# Side-chain requirements for a minibinder against a *Caldisericum exile* flavodoxin domain-containing protein

The surface covered by the binder was a largely hydrophobic helical stretch, rich in phenylalanine and isoleucine and flanked by loops bearing polar side chains. It belonged to a flavodoxin domain-containing protein from *Caldisericum exile*, and the binder was a helical miniprotein of 66 residues. All structures and binding effects described here were computed, and only experiments could confirm them.

Target sequence: MNEIAVYFSGTGKNKLLGEAIKEIRDCKILEIKDNLKRNFFRDAFYTIIGKVVDIEPSTFDFDEFEKVFILTPIWASNIPFPMRSFIVKNRNALINKEIIFVSSSGFGERNKSVLTKLNEILGSVVEKALFVKEADVNSGKYRELLEKFLNEL

Starting binder sequence: SEIRILDALFLIILNASEAKIARLRAQGEGSEEAIAREKRRRQRNLNGYVRERARLVEEERRRRAS

In silico complex, binder last:
């Protein structure tokens, strides 16, 4: 009950990961929505320049939670602008929480670059992260990978 | 500037799209639907680029007028 999964899902893959974490950890779940029509070019551009946009919800009360899972795809080797917007608007509430990062867009060795950018946005160091390949989401293998990862926390 | 970043990003995406279409045409018969899909993607990207560029130009004009 002191854990929450916060996710942004462009194509639905991170919704699957979020739902699985909710089932395995018996935690709360929160979807972040930018309410924009998906457009590959604009989404990449906003992510590259770090644009902060209006999001739903804009703020959230994290007082009862000690552990926050952040789930998002990776856009342009960076944190997608909707999740960046949420983190920036909630940084003070998140700074003292244990943050665990999960993504459906793993790229092997490029993962450290994404974590560096996430750390900069949060203002703290995320030490526990899982990057899941889309093929493993599509095949269902992601569930086994998640269970192993979550049991080792 | 953001306009320069936008122009560079669009050029990269446009060149990749043209290269993909060229490869699909070289494959010959059976590629027509894949080419059509790529042309639709190109049009969506162009529409997004034009919209965002117009917005950035207007923002620049307002900033200079103030």
């Amino acid at each position: 009950m002191n854990e929450i999964a916060v996710y942004f899902s462009g194509t639905g893959k991170n919704k699957l990961l979020g739902e699985a974490i909710k089932e395995i950890r018996d935690c709360k779940i929160l979807e972040i929505k930018d309410n924009l029509k998906r457009n590959f070019f604009r989404d990449a551009f906003y992510t590259i320049i770090g644009k902060v946009v209006d999001i739903e919800p804009s703020t959230f009360d994290f007082d009862e939670f000690e552990k926050v899972f952040i789930l998002t795809p990776i856009w342009a080797s960076n944190i997608p602008f909707p999740m960046r917007s949420f983190i920036v608007k909630n940084r003070n509430a998140l700074i003292n929480k244990e943050i665990i990062f999960v993504s459906s867009s793993g790229f092997g060795e490029r993962n450290k670059s994404v974590l560096t950018k996430l750390n900069e946005i949060l203002g703290s160091v995320v030490e526990k992260a899982l990057f899941v390949k889309e093929a493993d989401v599509n095949s269902g293998k992601y569930r086994e990978l998640l269970e192993k990862f979550l049991n080792e926390l | 500037s953001e306009i320069r970043i936008l122009d560079a990003l669009f050029l990269i995406i446009l060149n990749a799209s043209e290269a993909k279409i060229a490869r699909l045409r070289a494959q010959g018969e059976g590629s027509e639907e894949a080419i059509a899909r790529e042309k639709r993607r190109r049009q969506r990207n162009l529409n997004g680029y034009v919209r965002e560029r117009a917005r950035l130009v207007e923002e620049e004009r307002r900033r200079r007028a103030s």

In the starting model, the binder's first helix laid Ile5, Leu6, Leu9, Phe10 and Ile13 across a patch formed by target residues Phe40, Phe41, Ala44, Phe45, Ile48 and Ile49. From the second helix, Tyr49 rested against target Phe41 and Leu56 against target Phe45. Each mutant carried one substitution in the binder and was compared with the working design, the best sequence found up to that point.

## The second helix and the region around target Asn39

The Gly48Ser mutant was predicted to bind better than the starting design. Gly48, in the second helix, had only grazed target Asn39 and Phe41, whereas serine formed a hydrogen bond to Asn39. The gain probably came from placing a side chain where glycine had offered none, and perhaps from steadying the helix, which glycine tends to loosen. This mutant became the working design.

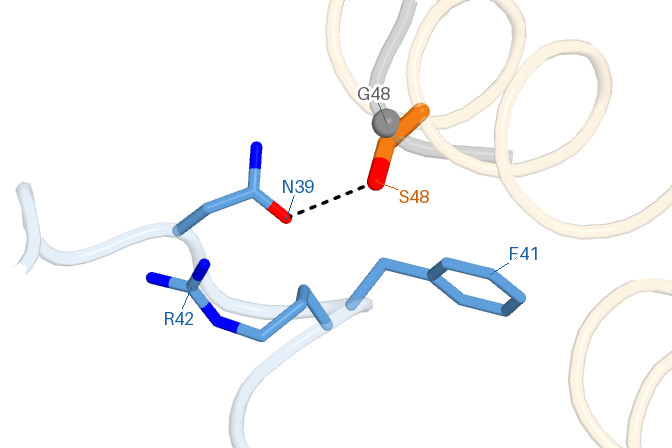
Gly48Ser beside target Asn39, Phe41 and Arg42, with the old side chain in gray, the new one in orange and target residues in blue, as in all close-ups. Here and below, any dashes link polar atoms that lie close in one sampled model; the text follows the consensus of the predictions, so the two can differ.

Arg51Ala, further along the same helix, left the ranking essentially unchanged. Neither arginine nor alanine made a lasting contact with the target, which was consistent with a long, charged side chain being dispensable here. The working design kept Arg51.

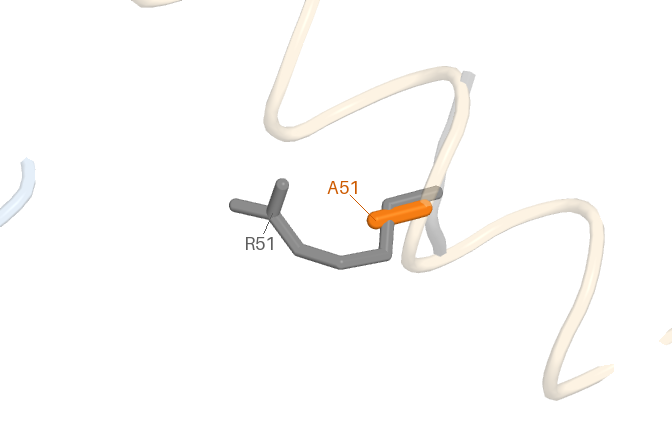
Arg51Ala, with no target residue near enough to be drawn.

Reversing a charge with Arg44Asp was expected to enhance affinity. Both side chains merely brushed target Asn39, but the neighboring binder residue Asn45 gained a hydrogen bond to the backbone of target Phe41. The benefit therefore seemed indirect, arising perhaps from a small adjustment of the second helix or from a more suitable local charge. Asp44 was carried forward alongside Ser48.

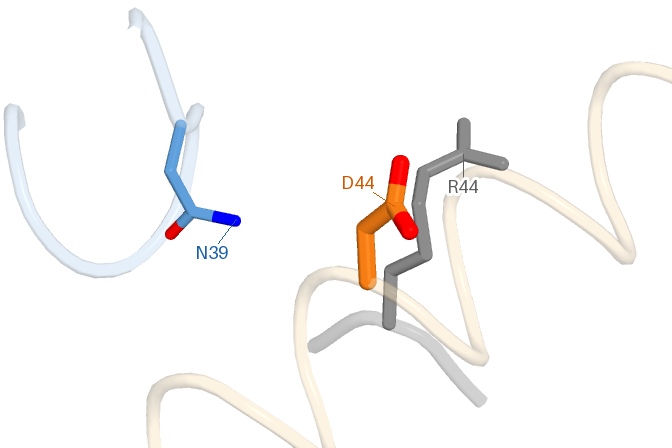
Arg44Asp and target Asn39.

Asn45Leu ranked far lower than the working design. Asn45 had both lain against target Phe41 and hydrogen-bonded to its backbone; with leucine, no reliable model of the complex emerged. Leucine is similar in size but its side chain cannot form hydrogen bonds, so a polar anchor at the edge of the patch had probably been lost. The substitution was rejected.

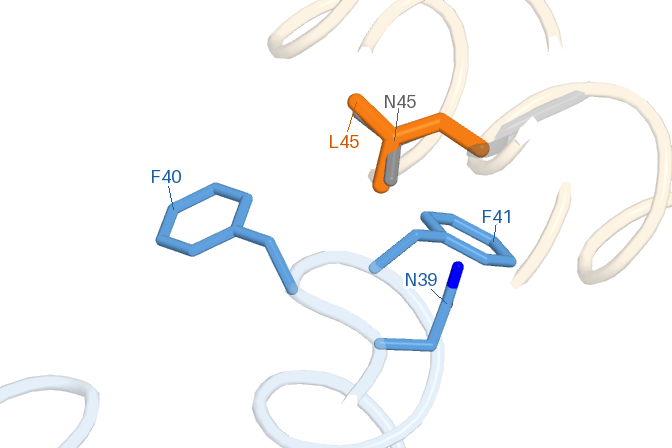
Asn45Leu laid onto the earlier design's pose, with target Asn39, Phe40 and Phe41.

## The aromatic face: target Phe41, Phe45 and Tyr46

In the first helix, Phe10Tyr performed about as well in silico as the working design. Either ring packed against target Phe41, suggesting that the added hydroxyl was accommodated without contributing anything useful. Phe10 was retained.

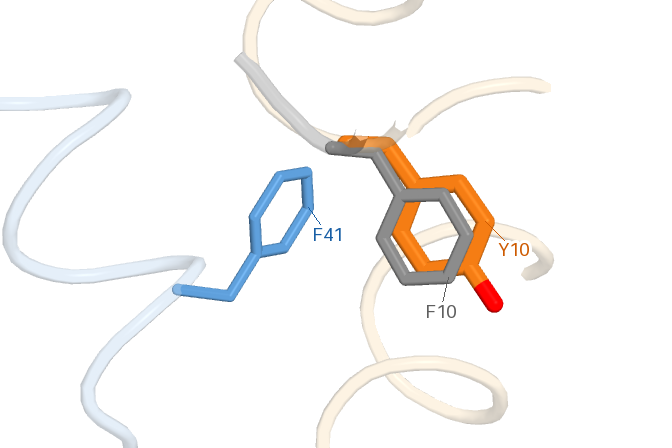
Phe10Tyr next to target Phe41.

The Leu56Gln mutant was predicted to bind much worse. Glutamine still lay against target Phe45, as leucine had, and binder Glu52 now touched that ring too. Binder Arg55 also lost its proximity to the like-charged target Lys51, but neither change made up for the substitution. The likely cost was a polar amide covering an aromatic surface better matched by hydrocarbon, and Leu56 stayed.

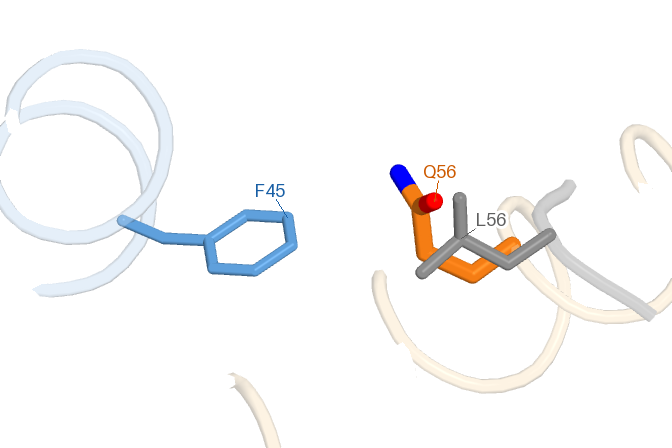
Leu56Gln next to target Phe45.

Glu52Gln, one helical turn earlier, was expected to reduce affinity and was not adopted. Glutamate and glutamine each hydrogen-bonded to target Tyr46 and packed against it, so the contacts alone did not explain the decline. The negative charge may have mattered, either by strengthening that hydrogen bond or by complementing target Arg42 nearby.

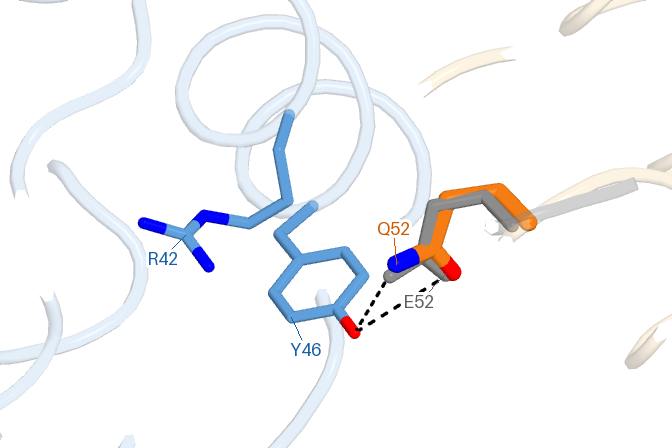
Glu52Gln with target Arg42 and Tyr46.

## The surroundings of target Phe41 and the binder's periphery

Ser48Val outperformed the working design in silico. Valine gave up the serine's hydrogen bond to target Asn39 and instead nestled against Asn39, Phe41 and Arg42. Meanwhile, binder Asn45 exchanged its hydrogen bond to the Phe41 backbone for one to Asn39, which thus kept a polar partner. The progression from glycine through serine to valine suggested that filling this space mattered more than supplying a hydroxyl. Val48 joined Asp44 in the working design.

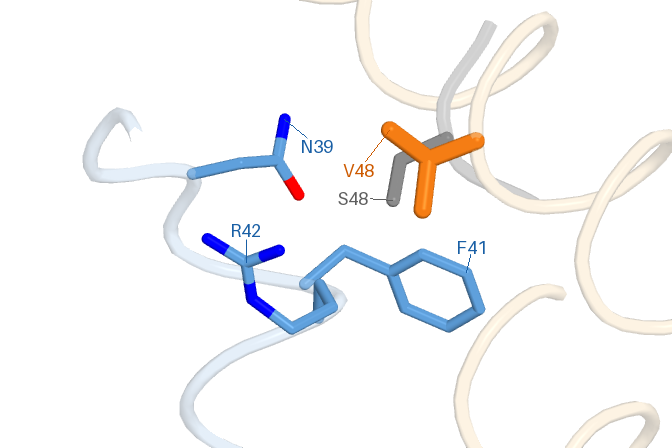
Ser48Val among target Asn39, Phe41 and Arg42.

For Leu6His, the prediction was of far weaker binding. Leu6, in the first helix, had spanned target Phe41 and Phe45, but the histidine mutant could not be placed on the target with confidence. A flat, polar imidazole was presumably a poor replacement for an aliphatic group at the center of the hydrophobic patch. Leucine was kept.

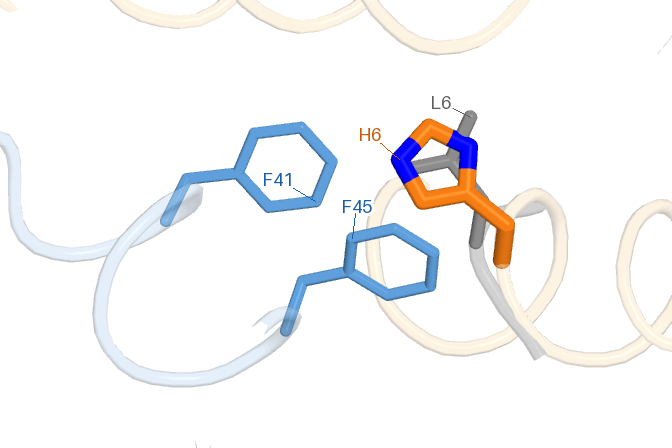
Leu6His superimposed on the earlier design's pose, with target Phe41 and Phe45.

Tyr49Glu underperformed severely in silico and was discarded. The binder's tyrosine had rested against target Phe41, and no dependable bound arrangement was found without it. Glutamate removed a broad aromatic surface and introduced a charge that would be costly to shield from water; either effect could have been responsible.

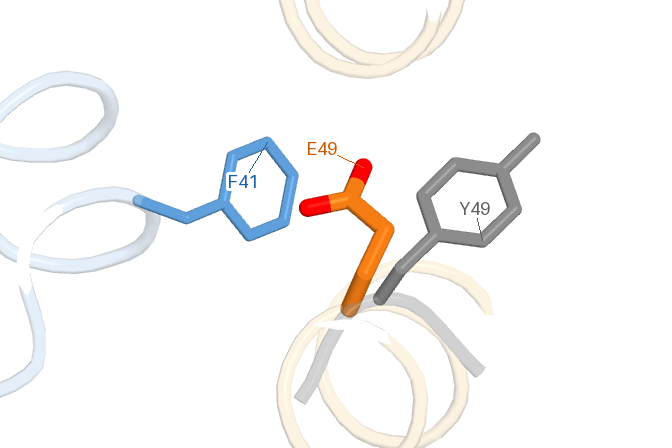
Tyr49Glu laid onto the earlier design's pose, with target Phe41.

Ala54Pro ranked about level with the working design, which remained as it was. Position 54, in the second helix, had no persistent contact with the target as either alanine or proline. Because proline usually disrupts helices, the neutral result was weak evidence that the fold would tolerate it in practice.

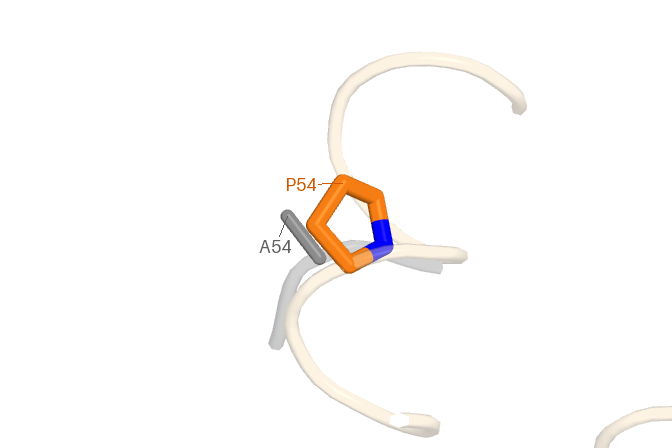
Ala54Pro, with no target residue within drawing distance.

Asn45Leu, now made in the background containing Val48, was again predicted to bind far worse. This time the asparagine had been hydrogen-bonded to target Asn39 while packing against Phe41, and its replacement once more left the binding mode uncertain. The same result in both backgrounds pointed to a need for hydrogen bonding at binder position 45, even though the partner could change. Asn45 was preserved.

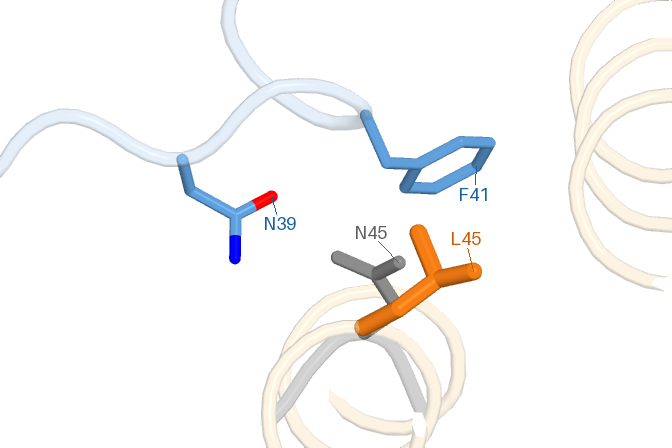
Asn45Leu with target Asn39 and Phe41.

Ala8Arg was expected to have little effect on affinity and was not carried forward. Although it lay in the first helix between interface residues, position 8 formed no stable target contact before or after the substitution. The arginine presumably pointed away from the patch, where its bulk and charge were easily accommodated.

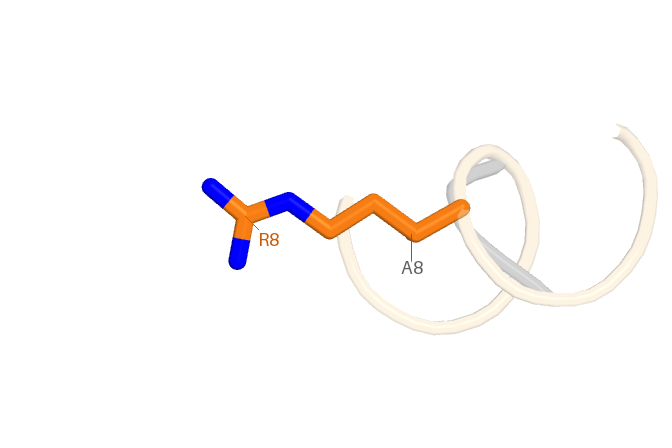
Ala8Arg, with no target residue close enough to appear.

## The region around target Phe45, Tyr46 and Ile49

Ile5Phe ranked far below the working design. Binder Ile5 had packed against target Phe45 and Ile49, and phenylalanine reached Ile48 as well. However, binder Glu2 lost its contact with target Ile49, and binder Leu9 came away from target Ala44 and Ile48. The larger ring appeared to displace its neighbors, gaining a local contact at the expense of the fit of the first helix. It was not retained.

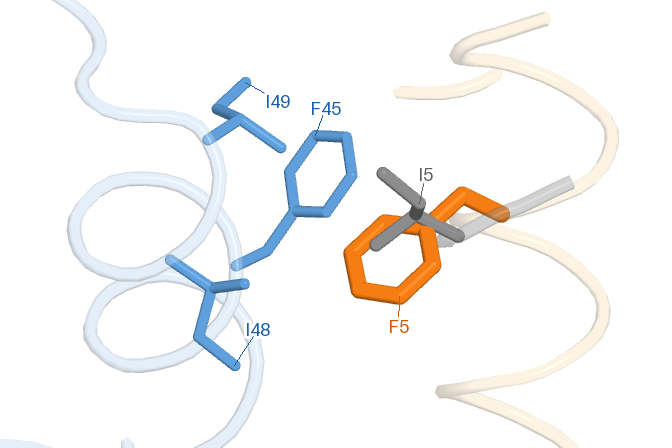
Ile5Phe with target Phe45, Ile48 and Ile49.

Ile5Arg was likewise expected to reduce affinity sharply. Arginine only skimmed target Phe45, Ile48 and Ile49, and the contact between binder Glu2 and target Ile49 again disappeared. Taken together, the two mutants suggested that position 5 needed a compact hydrophobic side chain, since neither a bulky ring nor a long, charged chain reproduced the fit. Ile5 remained in place.

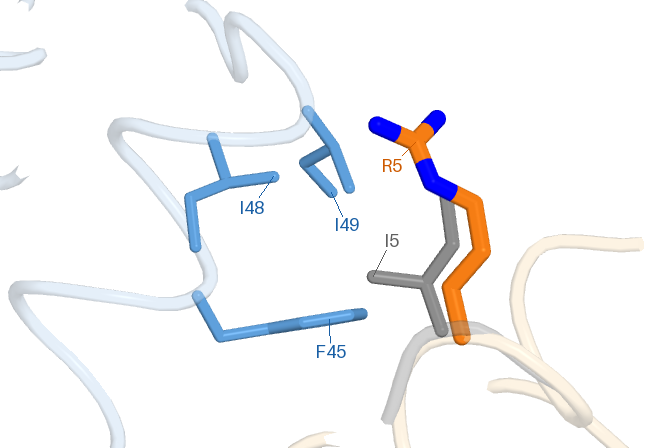
Ile5Arg with target Phe45, Ile48 and Ile49.

The Leu6Arg mutant fell far short of the working design in silico and was rejected. In place of leucine's packing against target Phe41 and Phe45, the modelling produced no trustworthy complex. As with histidine, the probable cause was a larger, polar side chain at a site suited to an aliphatic one, compounded here by a full positive charge.

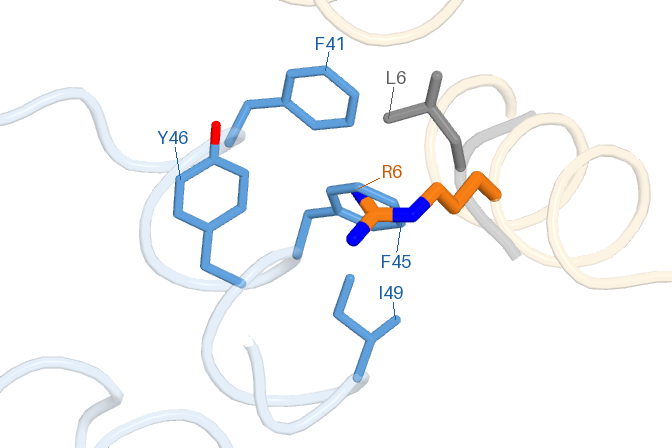
Leu6Arg superimposed on the earlier design's pose, with target Phe41, Phe45, Tyr46 and Ile49.

With Glu52His, the binder was predicted to bind worse. Histidine preserved both the hydrogen bond to target Tyr46 and the packing against it, just as glutamine had. Both replacements lacked the carboxylate, which supported, without proving, a role for negative charge at this position. Glu52 was kept.

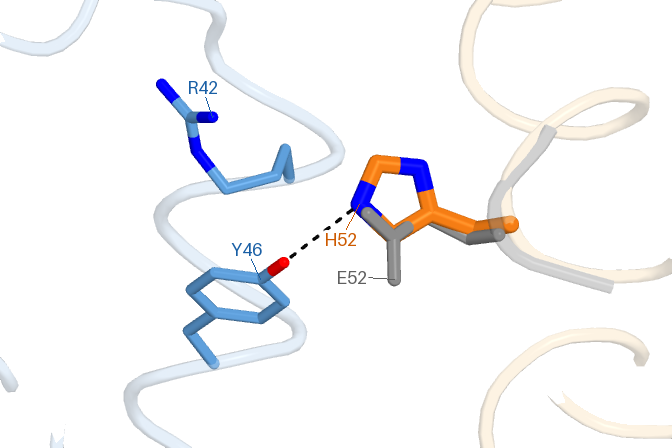
Glu52His with target Arg42 and Tyr46.

## The resulting interface

The best design overall carried Arg44Asp/Gly48Val, with the valine reached by way of serine. It ranked far higher than the starting design, and its interface was predicted with confidence.

Final binder sequence: SEIRILDALFLIILNASEAKIARLRAQGEGSEEAIAREKRRRQDNLNVYVRERARLVEEERRRRAS

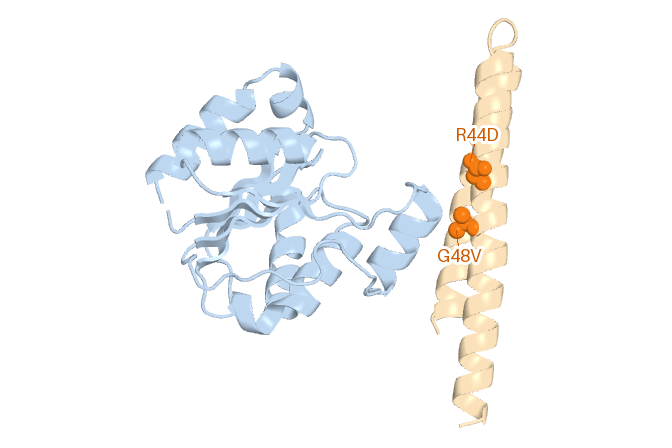
The whole final complex, with the target in pale blue, the binder in pale orange and side chains that differ from the start as orange spheres.

The predictions favored a closely fitted hydrophobic cover over target Phe41, Phe45 and Ile49. On the binder, this meant compact aliphatic side chains at Ile5, Leu6 and Leu56, and aromatic ones against target Phe41 at Tyr49 and position 10, where phenylalanine and tyrosine served equally. Leu9 and Ile13 completed the modelled surface but were not varied.

At the rim, the predictions favored valine at binder position 48 to fill the space by target Asn39, Phe41 and Arg42, a hydrogen-bonding asparagine at 45, aspartate over arginine at 44, and glutamate at 52 facing target Tyr46. Positions 8, 51 and 54 made no steady contact with the target and offered no predicted gain. The changes to avoid, on this computed evidence, were polar or charged side chains at positions 5, 6 and 56, a bulky ring at 5, an acid in place of Tyr49, a hydrophobic replacement for Asn45, and loss of the carboxylate at 52.